Nanobody design against a rubrerythrin diiron-binding domain-containing protein

Target sequence: MDLRKYTLEDLLLAAIKSEIESNEIYTKIAAKVKNGLLKDKLTFLAKEEQKHKEFIQKVYKKKFPKKKPLIPKTTPVPLPPLVIPDEDASLGNLLKNAMQAEQSAYDFYKSLAKQFTKDDKIRHTLSYFADMELQHYKILEIEKESMDRFEEADVYWPMVHAGP

Starting nanobody, numbered sequentially rather than by an antibody scheme: QVQLVESGGGLVQAGGSLRLSCAASGFTYDIRIMAWYRQAPGKEREWVAAIDLLFDLTKYADSVKGRFTISRDNAKNTVYLQMNSLKPEDTAVYYCYVFSSGDYWGQGTQVTVSA

Every structure here is computed, and every verdict on binding is a prediction from a modelled interface, not a measurement.

Problem. Rate the predicted effect on binding of two binder edits in CDR3: F to V at position 99 and D to E at position 103.

Solution. Harmful, most likely, so the starting nanobody remains the working design. F99 lies against target E145, S146 and R149, while D103 forms a salt bridge with R149 and a hydrogen bond to Y156. The variant has no reliable pose, but valine's smaller surface or glutamate's extra length could spoil this fit.

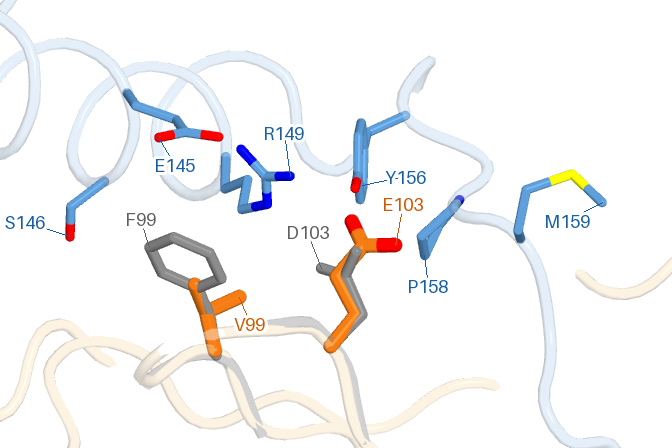
F99V and D103E on the earlier pose near target E145, R149 and Y156, with old side chains gray, new ones orange and target residues blue. The close-ups each come from a single predicted structure, whose polar contacts are dashed; the text goes by what most predictions agree on, which may be fewer bonds.

Problem. Would L to A at position 57 and T to V at position 58, in CDR2, be considered affinity-maturing?

Solution. No, predicted affinity erodes, and both are dropped. L57 rests on target F150, which T58 only grazes. No placement is trustworthy, though alanine may leave that aromatic ring less covered.

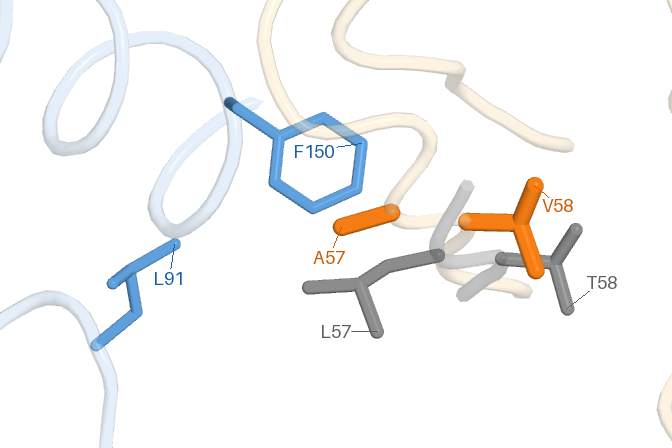
L57A and T58V near target L91 and F150.

Problem. What happens to affinity with L to Y at position 54 and F to W at position 55, both in CDR2?

Solution. Predicted affinity rises, and this becomes the working design. Y54 keeps leucine's backbone hydrogen bonds to target K34 and N35 and its packing on N35 and L38. W55 retains phenylalanine's contacts with target K32, V33, L38, L91 and M147 and adds I29. The larger ring may fill this mostly hydrophobic pocket better, although neither edit is tested alone.

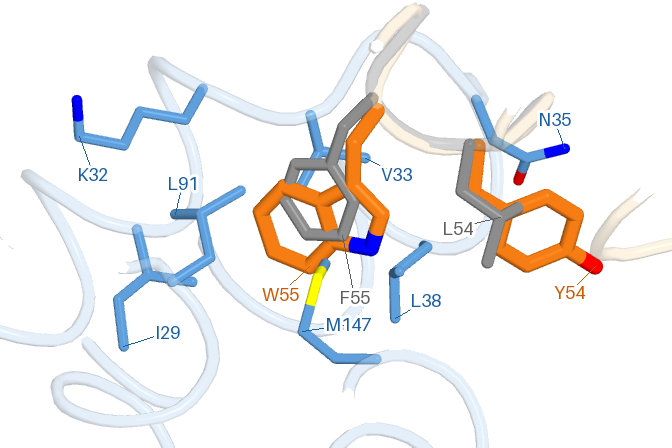
L54Y and F55W among target I29, N35, L38, L91 and M147.

Problem. Does binding survive Y to W at position 54, W to D at position 55 and K to A at position 59?

Solution. No, it is predicted to weaken sharply, and the working design stands. The model cannot settle on a pose. Aspartate would bring charge into W55's greasy pocket, and alanine cannot replace K59's salt bridge to target D154 or its hydrogen bond to the E151 backbone. The bulkier W54 may also contribute.

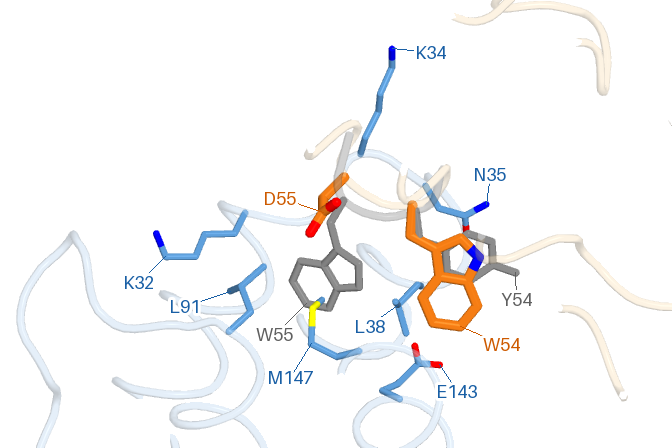
Y54W and W55D on the earlier pose near target K34, L38, L91 and M147.

Problem. Rate this combination: R to D at position 32 in CDR1, Y to I at position 54 and D to S at position 56.

Solution. Very harmful to binding, the model predicts, so none is kept. Binder R32 pairs with target E143, Y54 lies along N35 and L38, and D56 touches K34. With no dependable pose, one plausible cause is the charge reversal, which would set an acid opposite E143.

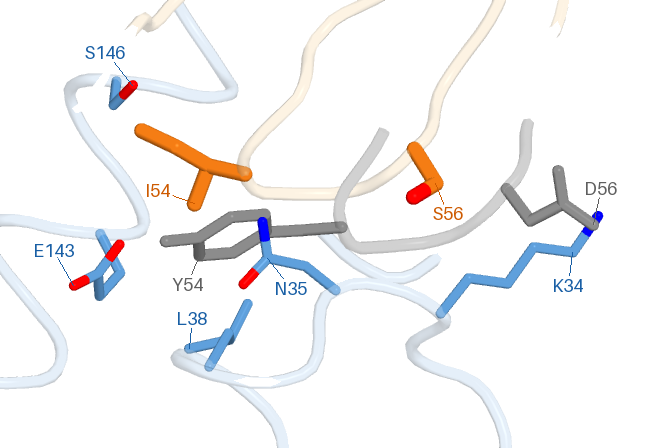
Y54I and D56S near target K34, N35 and L38.

Problem. Would Y to F at position 97 and D to P at position 103, in CDR3, mature affinity?

Solution. No, modelled affinity declines, and the edits are discarded. Position 97 makes only glancing contact either way. P103 touches target A162 but lacks D103's salt bridge to R149, a likely cost. The binder also shifts, gaining hydrogen bonds to target S146 and E143 but losing Y54's backbone bond to N35.

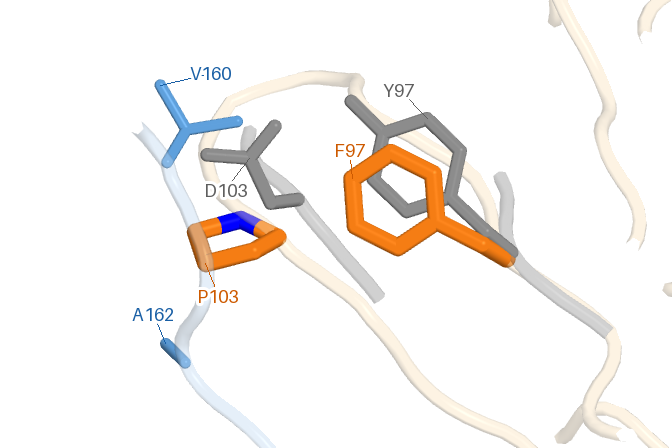
Y97F and D103P near target V160 and A162, with the old binder laid onto the new pose.

Problem. What happens to affinity when I to V at position 33, in CDR1, joins Y to M at position 54?

Solution. It is predicted to rise, and both edits enter the working design. Binder V33 stays on target F150 but gives up isoleucine's contact with R149. M54 still packs on target N35 and L38, keeping the backbone bond to N35 but not K34. These contacts do not explain the gain.

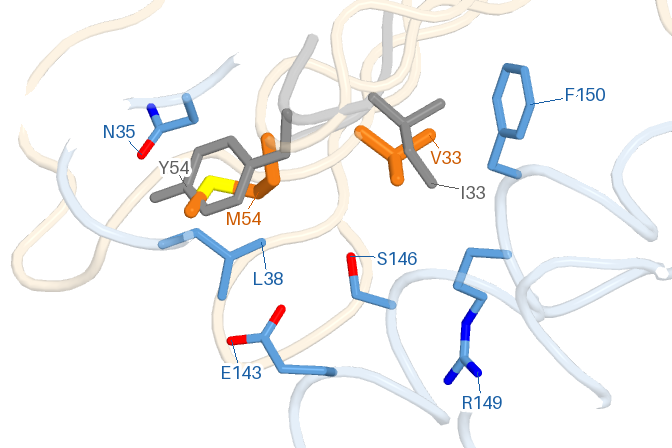
I33V and Y54M near target N35, L38, R149 and F150.

Problem. Does binding come through R to I at position 32 and K to R at position 59 intact?

Solution. No, predicted binding is far weaker, with no credible pose, and neither edit stays. Isoleucine cannot reproduce R32's salt bridge to target E143. Arginine preserves K59's charge, but its broader tip may fit poorly against target D154 and the backbone of F150 and E151.

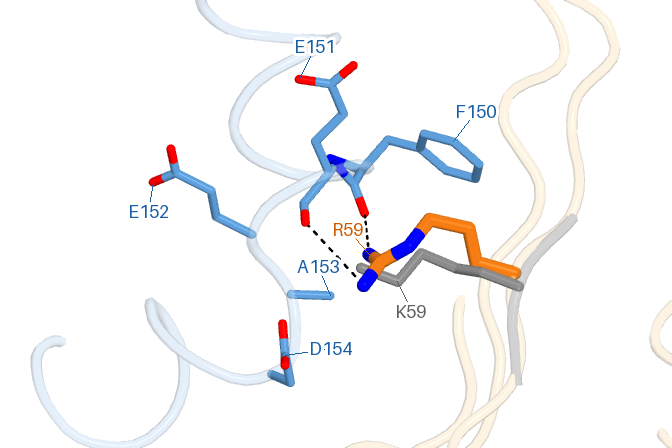
K59R beside target F150, E151 and D154.

Problem. Rate D to E at position 52 in CDR2, M to Y at position 54 and S to G at position 101 in CDR3.

Solution. Beneficial, most likely, and all three are carried forward. E52 keeps aspartate's packing on target F150 and reaches S146 with a hydrogen bond, despite approaching the like-charged E143. Y54 regains the backbone bond to target K34, while position 101 has no lasting contact before or after. W55 now hydrogen-bonds to target E143, and L57 touches M147. The added polar contacts may account for the gain, but no edit is isolated.

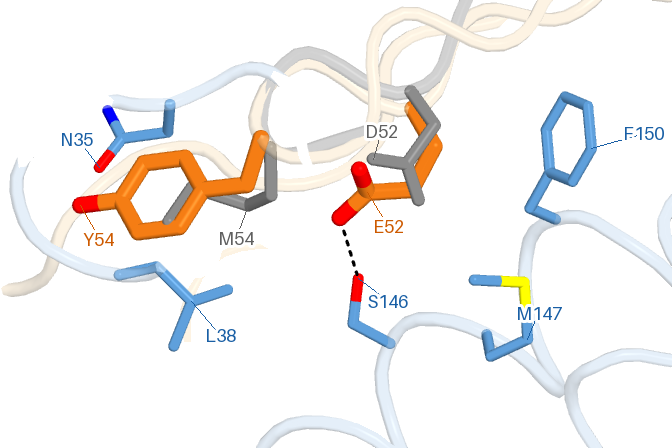
D52E and M54Y near target N35, L38, S146 and F150.

Problem. Would E to F at position 52 and T to D at position 58 count as affinity-maturing?

Solution. No, predicted affinity erodes severely, so the working design is unchanged. F52 packs on target S146, M147 and F150 but cannot make glutamate's hydrogen bond, and D58 loses threonine's faint touch on F150. Extra packing seems not to offset the lost bond or the new charge at 58.

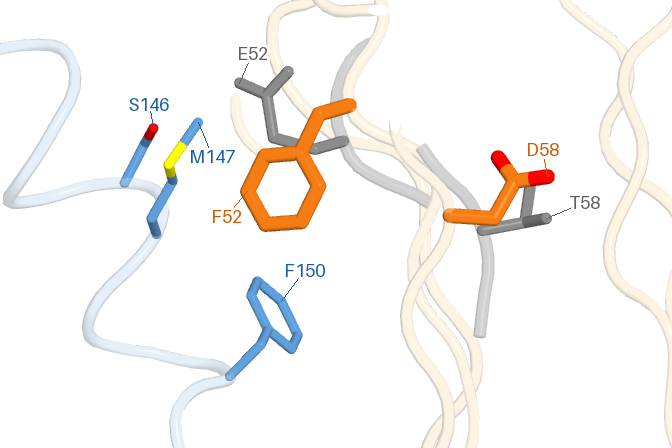
E52F and T58D near target S146, M147 and F150.

Problem. What happens to affinity with F to I at position 99 and D to L at position 103?

Solution. Computed affinity falls steeply, and the pair is set aside. I99 keeps target R149 but no longer reaches E145 or S146. L103 merely brushes target P158, forfeiting the R149 salt bridge and Y156 hydrogen bond. Aliphatic side chains appear to be poor substitutes for the ring and the acid here.

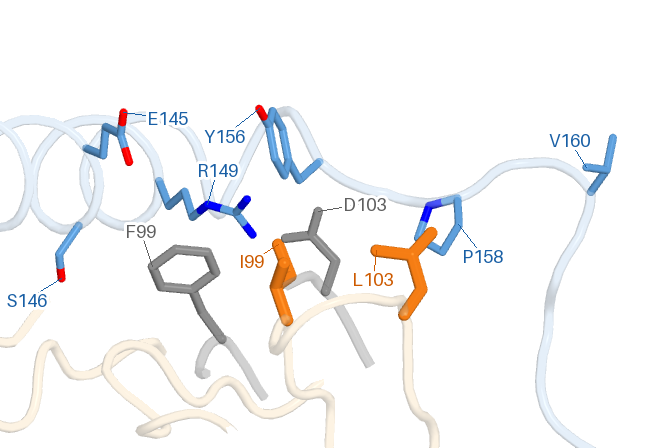
F99I and D103L near target E145, R149, Y156 and P158.

Problem. Does binding survive R to W at position 32 with F to I at position 99?

Solution. No, the model has it weakening greatly, and neither is adopted. W32 hydrogen-bonds to target S146 and lies on R149 and F150, but the E143 salt bridge is gone. I99 loses its hold on the target altogether. The binder shifts, breaking backbone-directed bonds to target A153 and K34, so the damage probably spreads beyond the edited sites.

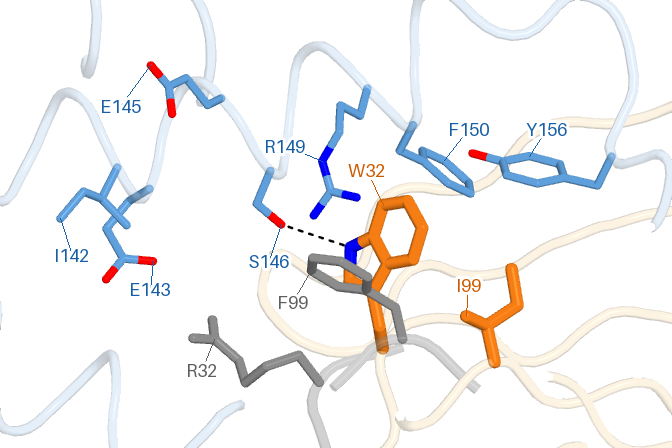
R32W and F99I near target E143, S146, R149 and F150.

Problem. Rate Y to F at position 54 together with L to W at position 57.

Solution. Strongly harmful to predicted binding, so both are left behind. F54 packs like tyrosine but lacks the backbone bond to target K34. W57 stays on target F150 and trades M147 for L91, while W55 loses L95 and gains L38. Since M54 does well without the K34 bond, crowding by the second tryptophan is a plausible cause.

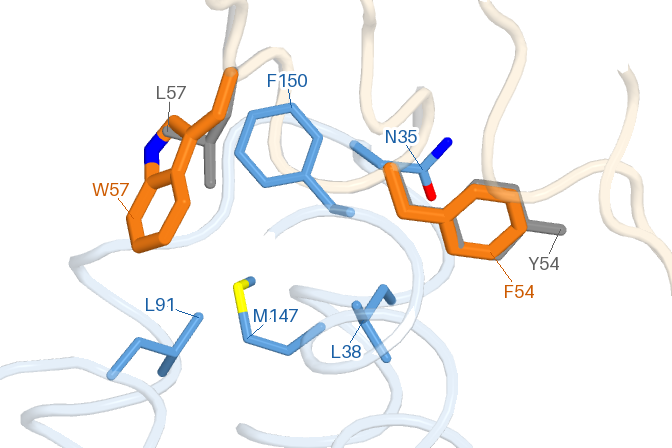
Y54F and L57W near target L38, L91, M147 and F150.

Problem. Would R to H at position 32, I to P at position 51 and Y to S at position 54 mature affinity?

Solution. No, expected affinity drops heavily, and the working design stays. No convincing pose emerges. Histidine, short and mostly neutral, would pair poorly with target E143, and serine offers L38 little surface. I51 scarcely meets the target, but proline could distort CDR2.

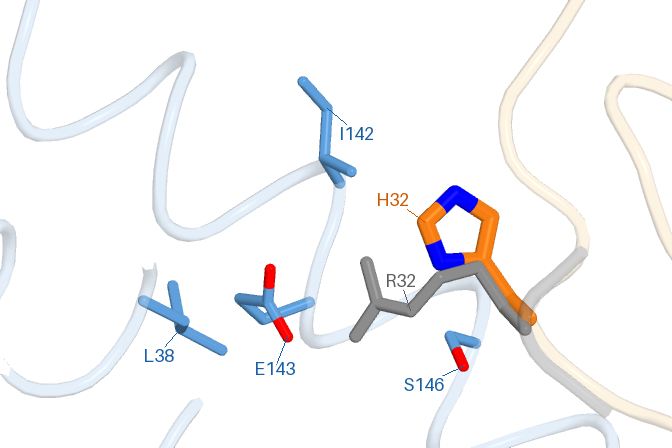
R32H on the earlier pose near target I142, E143 and S146.

Problem. What happens to affinity after E to N at position 52 and Y to N at position 54?

Solution. It is predicted to fall a long way, and neither edit is retained. N52 still touches target F150 but misses the S146 hydrogen bond. N54 gains a hydrogen bond to target E143, yet loses the K34 backbone bond and the packing on N35 and L38, suggesting that this site favors a larger, less polar residue.

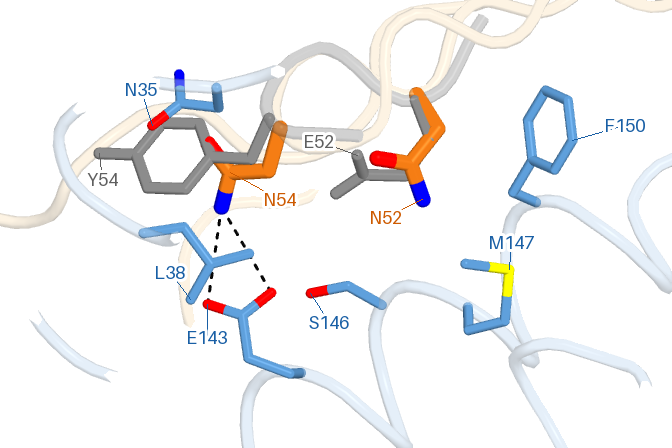
E52N and Y54N near target N35, L38, E143 and S146.

Problem. Does binding survive E to L at position 52 and Y to D at position 54?

Solution. No, modelled binding is much weaker, and the variant is not kept. L52 swaps the hydrogen bond to target S146 for packing on S146 and M147. D54 still touches target L38 but loses both backbone bonds and sits near E143, where repulsion is likely.

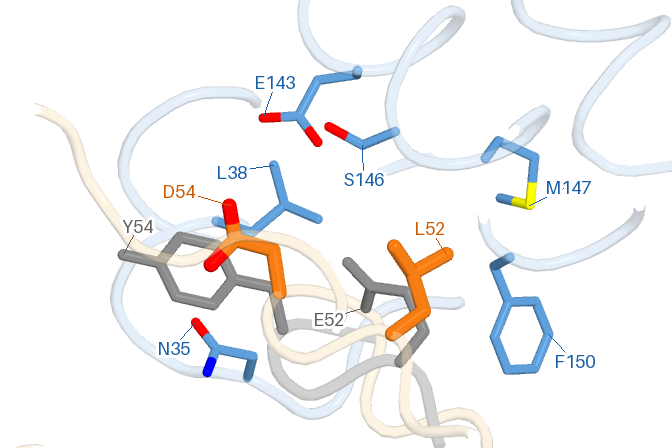
E52L and Y54D near target L38, E143, S146 and M147.

The best design overall carries I to V at position 33, D to E at 52, L to Y at 54, F to W at 55 and S to G at 101. Its interface is confidently modelled, and it is predicted to bind far better than the start.

Final sequence: QVQLVESGGGLVQAGGSLRLSCAASGFTYDIRVMAWYRQAPGKEREWVAAIELYWDLTKYADSVKGRFTISRDNAKNTVYLQMNSLKPEDTAVYYCYVFSGGDYWGQGTQVTVSA

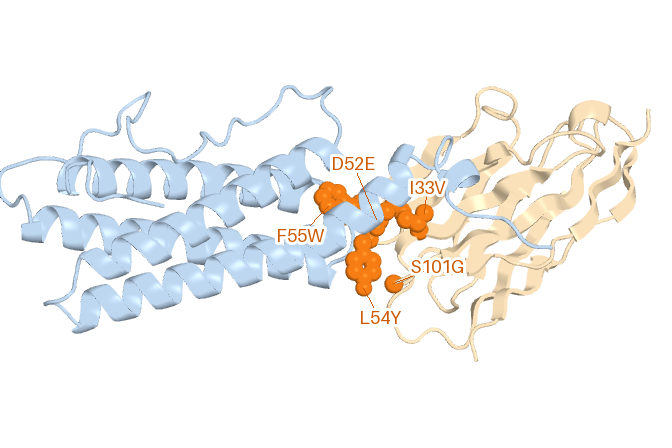
The final complex, with the target pale blue, the binder pale orange and side chains that differ from the start as orange spheres.

The predictions favor a large aromatic at binder position 55, filling the pocket of target I29, V33, L91, L95 and M147. Beside it, 54 suits tyrosine or methionine, packing on target N35 and L38 while its backbone bonds to that loop. Binder V33, A50 and L57 surround target F150 with modest nonpolar side chains, and F99 lays a ring along target E145, S146 and R149.

The favored polar partners are binder R32 for target E143, D103 for R149 and Y156, E52 for S146, and K59 for the backbone of F150 and E151. Unedited framework residues Y37, R45, W47 and W105 cover target A153, D154 and W157.

Because every variant combines edits, the warnings apply to single positions only by inference. The predictions discourage replacing R32, K59, F99 or D103, putting small polar residues at 54 or an acid at 55, shrinking or enlarging L57, and trading the hydrogen bond at 52 for hydrophobic bulk.